A binder for this site on a Bacteroidales transposase has to cover exposed aromatic and aliphatic side chains while accommodating the arginines and lysine among them. Burying greasy surface is generally favorable, but burying a charge or polar group without a partner is costly.

Target: MNNSIFNDFVVHFATASITSLVESFNSQVGNRGFTSARAAHDVALIRELIRRGIDVSAVYDGKWISFAKRVVLNNNKLEIAG

Starting design, an 88-residue minibinder: MSEELEKLLKEAEGNIKAQIRILGYLAENIGKYSKEEILEVLEALGEEFKKINEEVAFFFQAPRDIEGDEDFKNFLKFLEEFLKEKFQ

Co-folded model of the target and the binder:
């Protein structure tokens, strides 16, 4: 069940524009809650950004993914907006 | 991390099913441990599961911004069930 929701997000993000991926990231900023859809969405999103070669180091330190602050895309790298 | 949690991790080392059961234990005892202690356990378990399946490790890395015991409990239960499905 949870794997199928995750796969749906993987497929959806695989063809999304980079602008759409950044907006999807920003839609989660400040979200302190949890649903299974959130987990699937957030993991699939970060995975796709990495797969495309986007530098996600501002929001992913290899240990934790953080949706604490909004981002913008500059020169193939996610940067903290603000 | 408490000695109790360190012992649980050590006893479960190399045993996928025992490691998955730790997640259920933490969920049922969410108020007993600090978020920081639970995150340390998740980090340790994530490194163990990364050796088997790198994709799975991302799910261990997603909980940092979750606040509130109920939401964090729900995350732990989600992770437990996800792993049971993946490795059963």

The structures here are computed, so every effect on binding is a prediction rather than a measurement. The starting design is the first parent sequence, and it meets the target through helices 3, 4 and 5 and the loop between the last two. All replacements are in the binder.

## Mutant 1

With F58→I and F60→W in helix 4, predicted affinity falls. F58 lies against target V43, I50 and Y60, whereas isoleucine only grazes target K63. The new W60 makes a backbone hydrogen bond to target I65, but the binder shifts and its L39 loses target W64. Uncovering the hydrophobic patch is a plausible cost. The parent sequence stays.

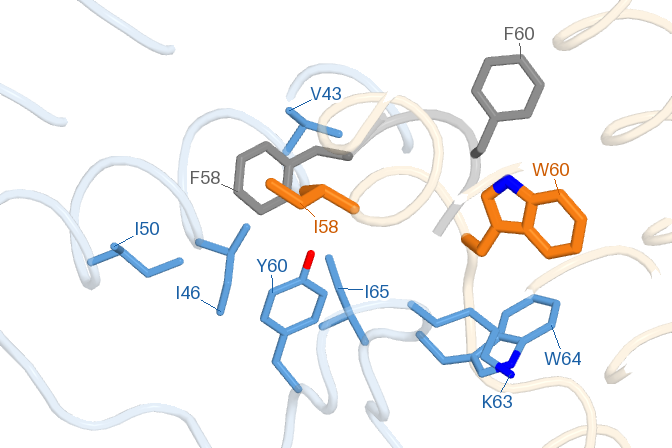
F58→I and F60→W near target V43, I50, Y60 and W64, with old side chains gray, new ones orange and target residues blue. The close-ups each come from a single predicted structure, whose polar contacts are dashed; the description keeps to bonds found in a majority of the models.

## Mutant 2

A62→M in helix 4 and F82→L in helix 5 make predicted binding much stronger. Alanine has no steady contact, while methionine reaches target R38 and A39. Position 82 gives up its contact with target N3 and just brushes target M1. A flexible nonpolar chain filling unused space is the likely explanation, though neither replacement is tested alone. This becomes the parent sequence.

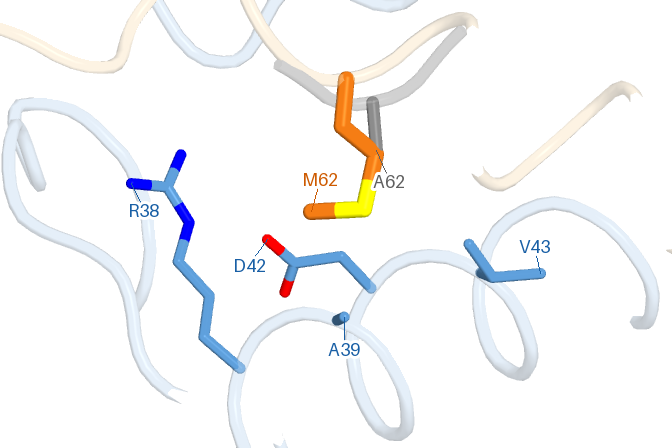
A62→M with target R38, A39, D42 and V43.

## Mutant 3

Q61→A in helix 4 and E67→G in the loop leave predicted affinity about the same. Q61's hydrogen bonds to target Y60 and G62 disappear, as does E67's salt bridge to target R32. Both positions keep their backbone hydrogen bonds, to target I65 and R32 respectively, which suggests that the side chains add little net benefit. Neither replacement is kept.

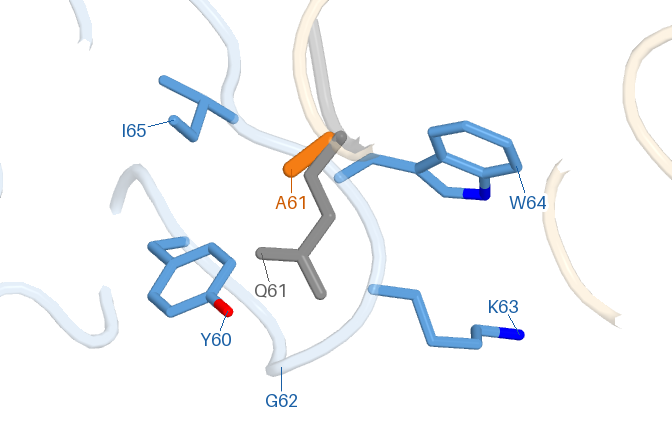
Q61→A with target Y60, G62, K63, W64 and I65.

## Mutant 4

Predicted affinity falls sharply with L42→H and E43→M in helix 3. In the parent sequence, L42 skims target W64 and E43 forms a salt bridge with target K63. The mutant has no reliable modeled placement, so its contacts are unknown. Losing the charge pair or disturbing the helix with histidine could be responsible. The pair is dropped.

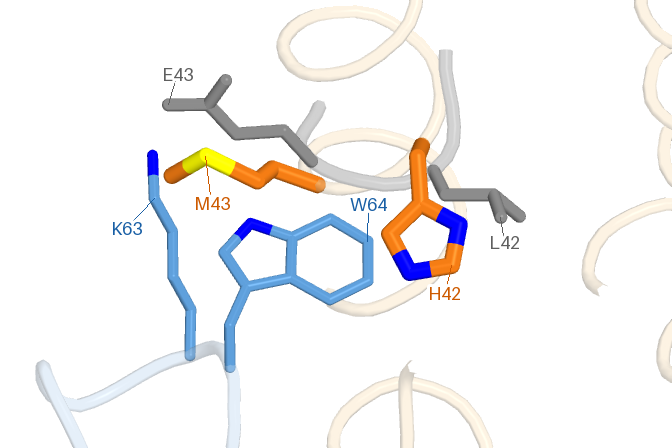
E43→M and L42→H near target K63 and W64.

## Mutant 5

L39→S and L42→M, also in helix 3, give much weaker predicted binding. L39 normally rests against target W64, and a small polar serine would be a poor cover for that indole ring. This is only an inference, since the complex cannot be modeled with confidence and L42 changes too. Both leucines stay.

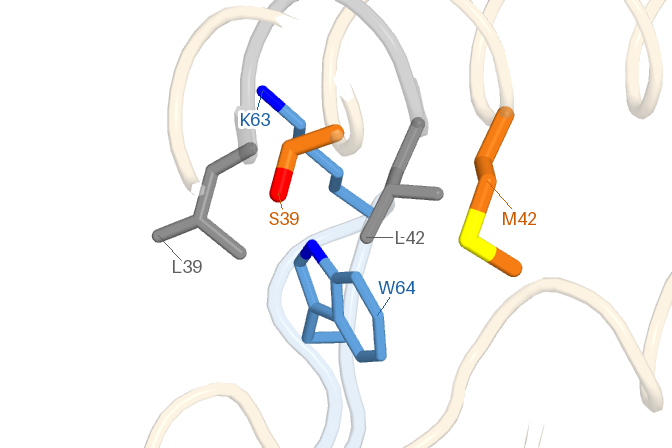
L39→S and L42→M near target K63 and W64.

## Mutant 6

For F58→Y in helix 4 with F78→H in helix 5, predicted affinity drops steeply. F58 contacts target V43, R47, I50 and Y60, while F78 contacts target M1, F34, S36 and A39. Each replacement brings polar atoms to a largely nonpolar contact, where they may lack partners. No dependable binding arrangement emerges, and the parent sequence stands.

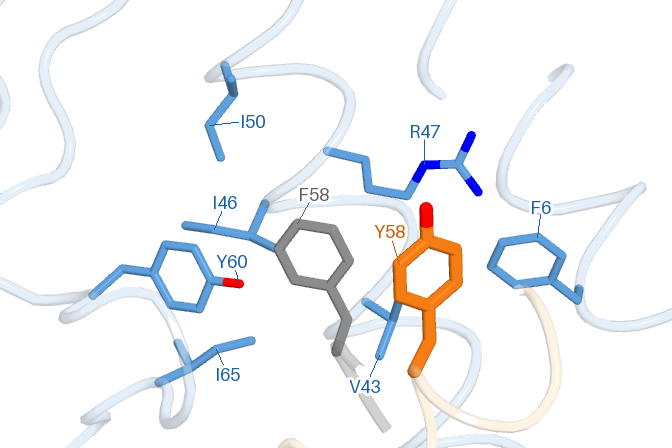
F58→Y among target F6, V43, I46, R47, I50, Y60 and I65.

## Mutant 7

Predicted affinity rises with P63→A in helix 4 and E67→G in the loop. Alanine touches target W64 less than proline does, and glycine loses the salt bridge to target R32 while keeping the backbone bond. However, binder R64 and D65 gain backbone hydrogen bonds to R32. Removing proline and adding glycine may let this stretch settle against the target, despite binder K35 now lying near R32's like charge. Both replacements enter the parent sequence.

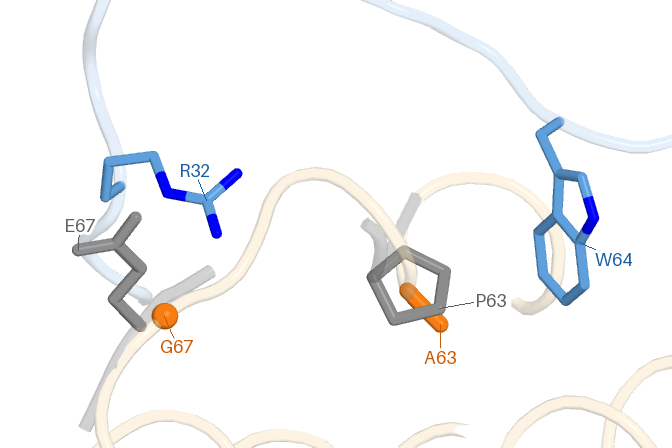
E67→G and P63→A near target R32 and W64.

## Mutant 8

Combining F58→M and Q61→A in helix 4 leaves predicted binding essentially unchanged. Methionine retains target V43, I46, R47 and Y60, trading I50 for I65, and alanine preserves the backbone bond to I65. A long nonpolar chain can apparently stand in for the ring at 58. The parent sequence is retained.

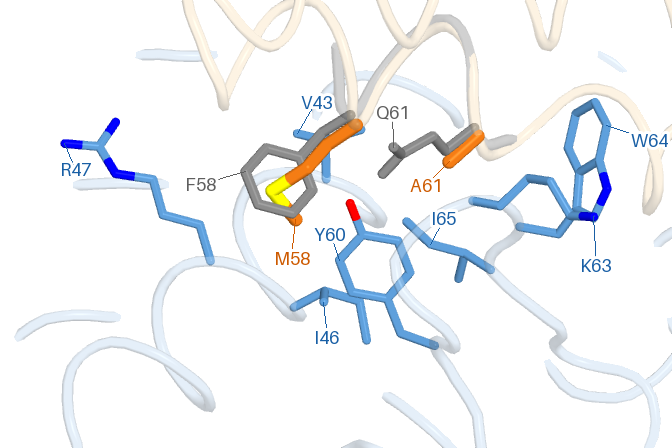
F58→M and Q61→A with target V43, I46, R47, Y60, W64 and I65.

## Mutant 9

F59→H and M62→Q in helix 4 make predicted binding far weaker. The originals together cover target M1, F6, R38, A39 and V43. Histidine instead hydrogen-bonds to target S36 and glutamine to target D42, while the binder moves and its E55 loses a salt bridge to target R47. The new polar bonds seem a poor exchange for nonpolar burial, and the mutant is set aside.

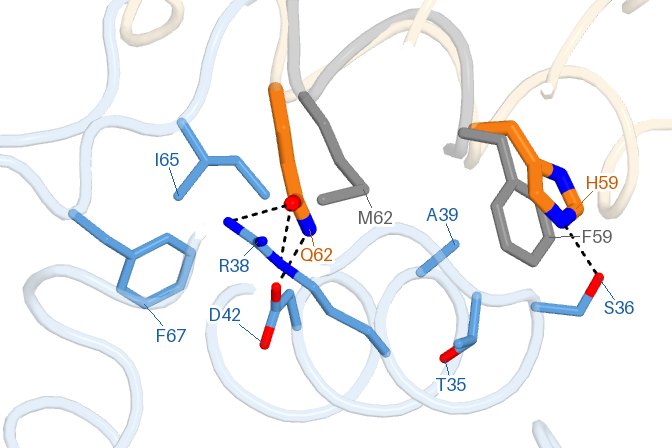
F59→H and M62→Q near target S36, R38, A39 and D42, with the old binder laid onto the new pose.

## Mutant 10

Predicted affinity holds about level with Q61→G in helix 4 and G67→E in the loop. Glycine keeps only the backbone bond to target I65. Glutamate restores the salt bridge to target R32, but binder R64 loses its backbone bond there. Gains and losses may cancel, and nothing is carried forward.

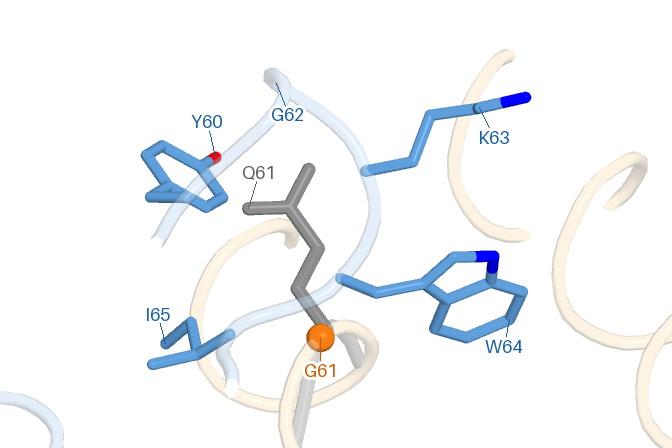
Q61→G with target Y60, G62, K63, W64 and I65.

## Mutant 11

With E43→D in helix 3 and D65→Y in helix 4, predicted affinity falls a long way. E43 pairs with target K63, and D65 pairs with target R38 while hydrogen-bonding to the backbone of target F67. Aspartate at 43 may be too short, and tyrosine at 65 is bulky and uncharged. With no trustworthy model of the complex, both explanations remain tentative. The parent sequence stays.

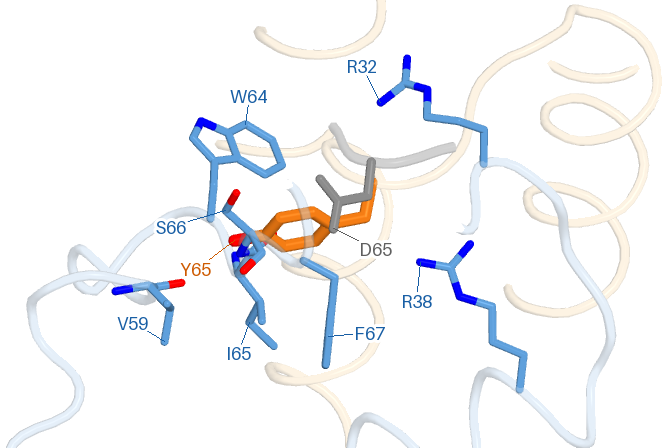
D65→Y near target R32, R38, S66 and F67, with the mutant laid onto the earlier design's pose.

## Mutant 12

A63→L in helix 4 plus F78→H in helix 5 gives much weaker predicted binding. A63 only grazes target W64, whereas F78 covers the patch around target F34 and A39. As in mutant 6, histidine at 78 accompanies an uncertain placement, which casts suspicion on it, although leucine could also crowd position 63. Neither is kept.

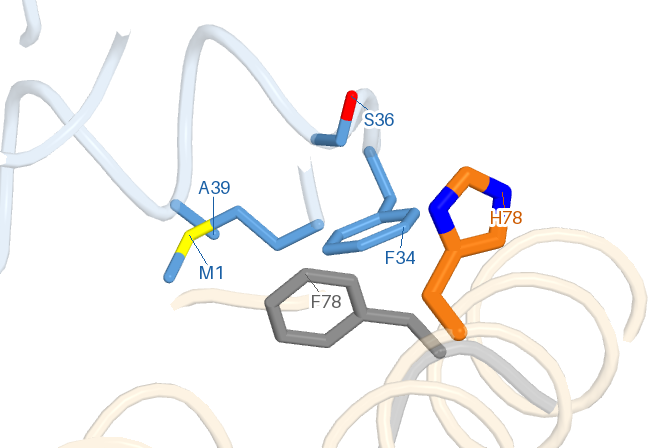
F78→H near target M1, F34, S36 and A39, with the mutant laid onto the earlier design's pose.

## Mutant 13

G67→V in the loop and E85→Y in helix 5 produce no clear change in predicted affinity. Valine leans against target R32 and keeps the backbone bond, though binder R64 loses its own. Tyrosine rests against target N3, which glutamate hardly reaches. These peripheral contacts seem to offer little overall, so the parent sequence continues.

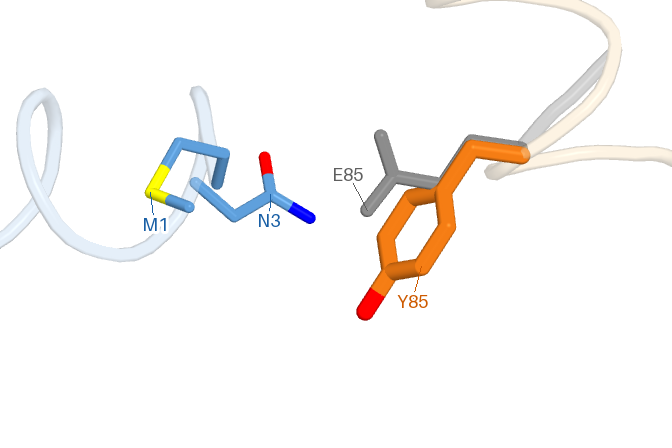
E85→Y with target M1 and N3.

## Mutant 14

Predicted binding is far weaker with D71→L and F75→Y in helix 5. Both original residues touch target F34, and D71 also hydrogen-bonds to its backbone. Leucine's side chain cannot make that bond, and tyrosine adds a hydroxyl that may not fit. The mutant's position on the target is too uncertain to distinguish these causes, and it is discarded.

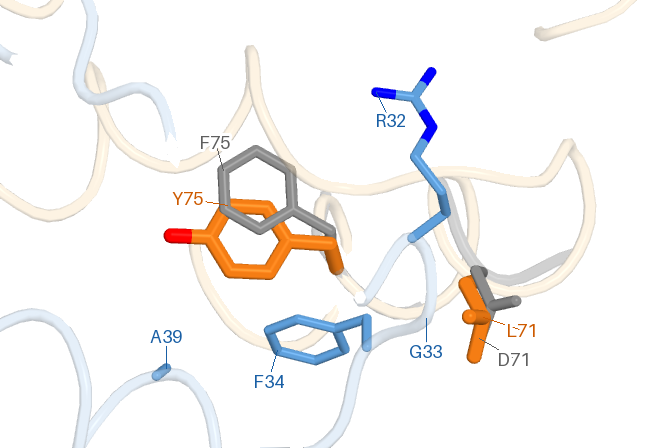
D71→L and F75→Y near target R32, G33, F34 and A39, with the mutant laid onto the earlier design's pose.

## Mutant 15

L39→I in helix 3 and F59→L in helix 4 lower predicted affinity. Isoleucine still meets target W64. Leucine keeps target M1, A39 and V43 but no longer reaches F6, and binder M62 slips off V43. Hydrophobicity alone may be insufficient at 59, where the ring offers more reach. The parent sequence is unchanged.

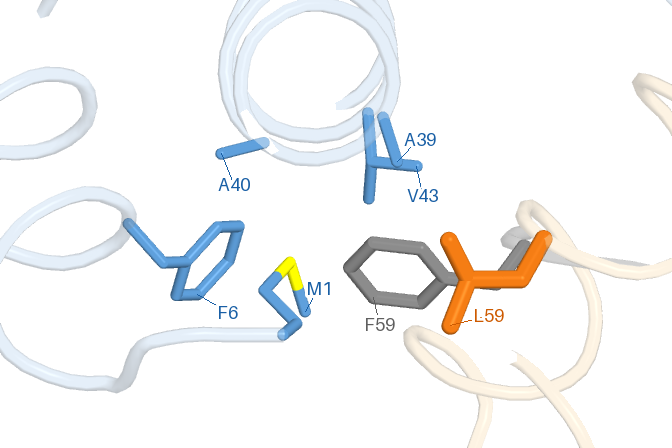
F59→L with target M1, F6, A39, A40 and V43.

## Mutant 16

With A63→V in helix 4 and E85→R in helix 5, predicted binding is weaker. Valine makes fuller contact with target W64, arginine only brushes target M1, and binder M62 loses target V43. These small changes do not clearly explain the result, though valine's poor helix propensity could contribute. Both replacements are dropped.

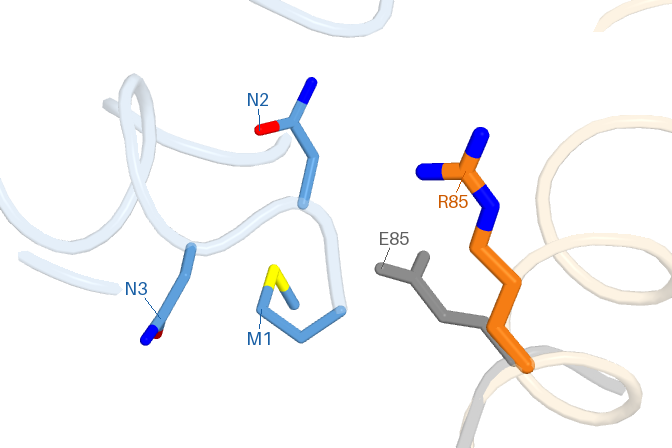
E85→R near target M1, N2 and N3.

## Mutant 17

K35→R in helix 3 and N74→F in helix 5 leave predicted affinity roughly where it is. Position 35 no longer sits close to target R32, which should ease repulsion. Yet phenylalanine touches target F34 less than asparagine does, and binder D71 loses its packing there. A ring offered to an aromatic neighbor does not necessarily engage it. The parent sequence remains.

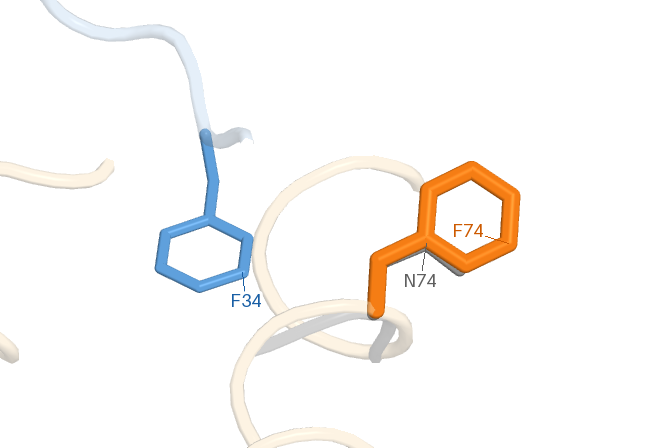
N74→F beside target F34.

## Mutant 18

Predicted affinity falls heavily with F60→L in helix 4 and F78→L in helix 5. Position 60 skims target W64 either way. L78 keeps target F34 and S36 but loses M1 and A39. Elsewhere, binder F58 loses target I46 and I50, and binder E55 its salt bridge to target R47. The smaller side chains may loosen the whole face, and neither is retained.

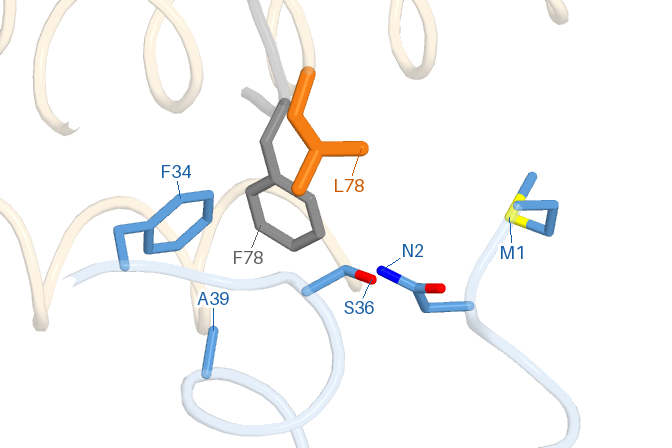
F78→L with target M1, N2, F34, S36 and A39.

## Mutant 19

Q61→F in helix 4 and I66→W in the loop weaken predicted binding. Phenylalanine adds contact with target W64 but gives up the hydrogen bonds to target Y60 and G62. Tryptophan spreads from target F34 onto G33 and R38 and makes a backbone bond to R32, while binder M62 loses R38 and binder F58 loses target I46. Since alanine and glycine are tolerated at 61, crowding seems likelier than lost hydrogen bonds as the cause. The parent sequence stays.

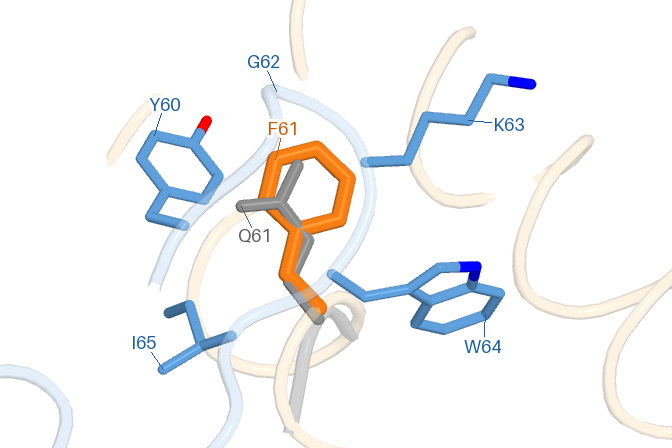
Q61→F with target Y60, G62, K63, W64 and I65.

## What the target wants

The best design overall is mutant 7, carrying A62→M, P63→A, E67→G and F82→L. Its modeled interface is confident, and its predicted binding is much stronger than that of the starting design.

Final sequence: MSEELEKLLKEAEGNIKAQIRILGYLAENIGKYSKEEILEVLEALGEEFKKINEEVAFFFQMARDIGGDEDFKNFLKFLEELLKEKFQ

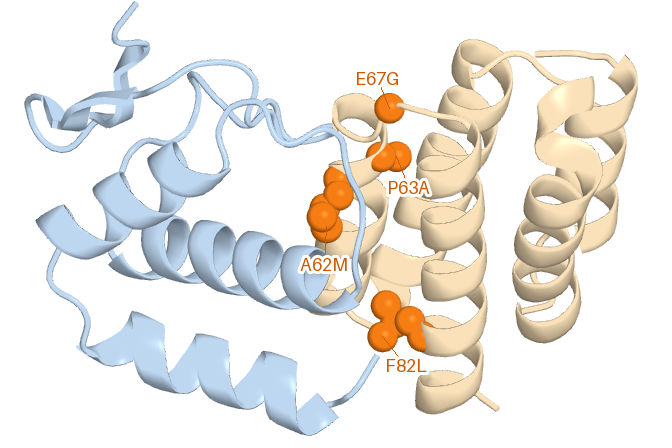
The final complex, with the target pale blue, the binder pale orange and side chains that differ from the start as orange spheres.

Because replacements come in pairs, preferences at single positions are inferences. The predictions favor a nonpolar center built from binder positions 58, 59, 62 and 78. That means phenylalanine or methionine at 58 over target V43, I46 and Y60, phenylalanine at 59 reaching target F6, methionine at 62 over target R38 and A39, and phenylalanine at 78 beside target F34. On the flanks, they favor keeping binder L39 against target W64, and binder D71 and F75 against target F34.

Around that center, the favored design places binder E43, E55 and D65 opposite target K63, R47 and R38. Target R32 and I65 appear well served by backbone hydrogen bonds, with a small residue at binder 63 and some latitude in the side chains at 61 and 67. The predictions argue against polar groups in the nonpolar center, leucine or isoleucine in place of its rings, and added bulk around binder 61, 63, 65 and 66.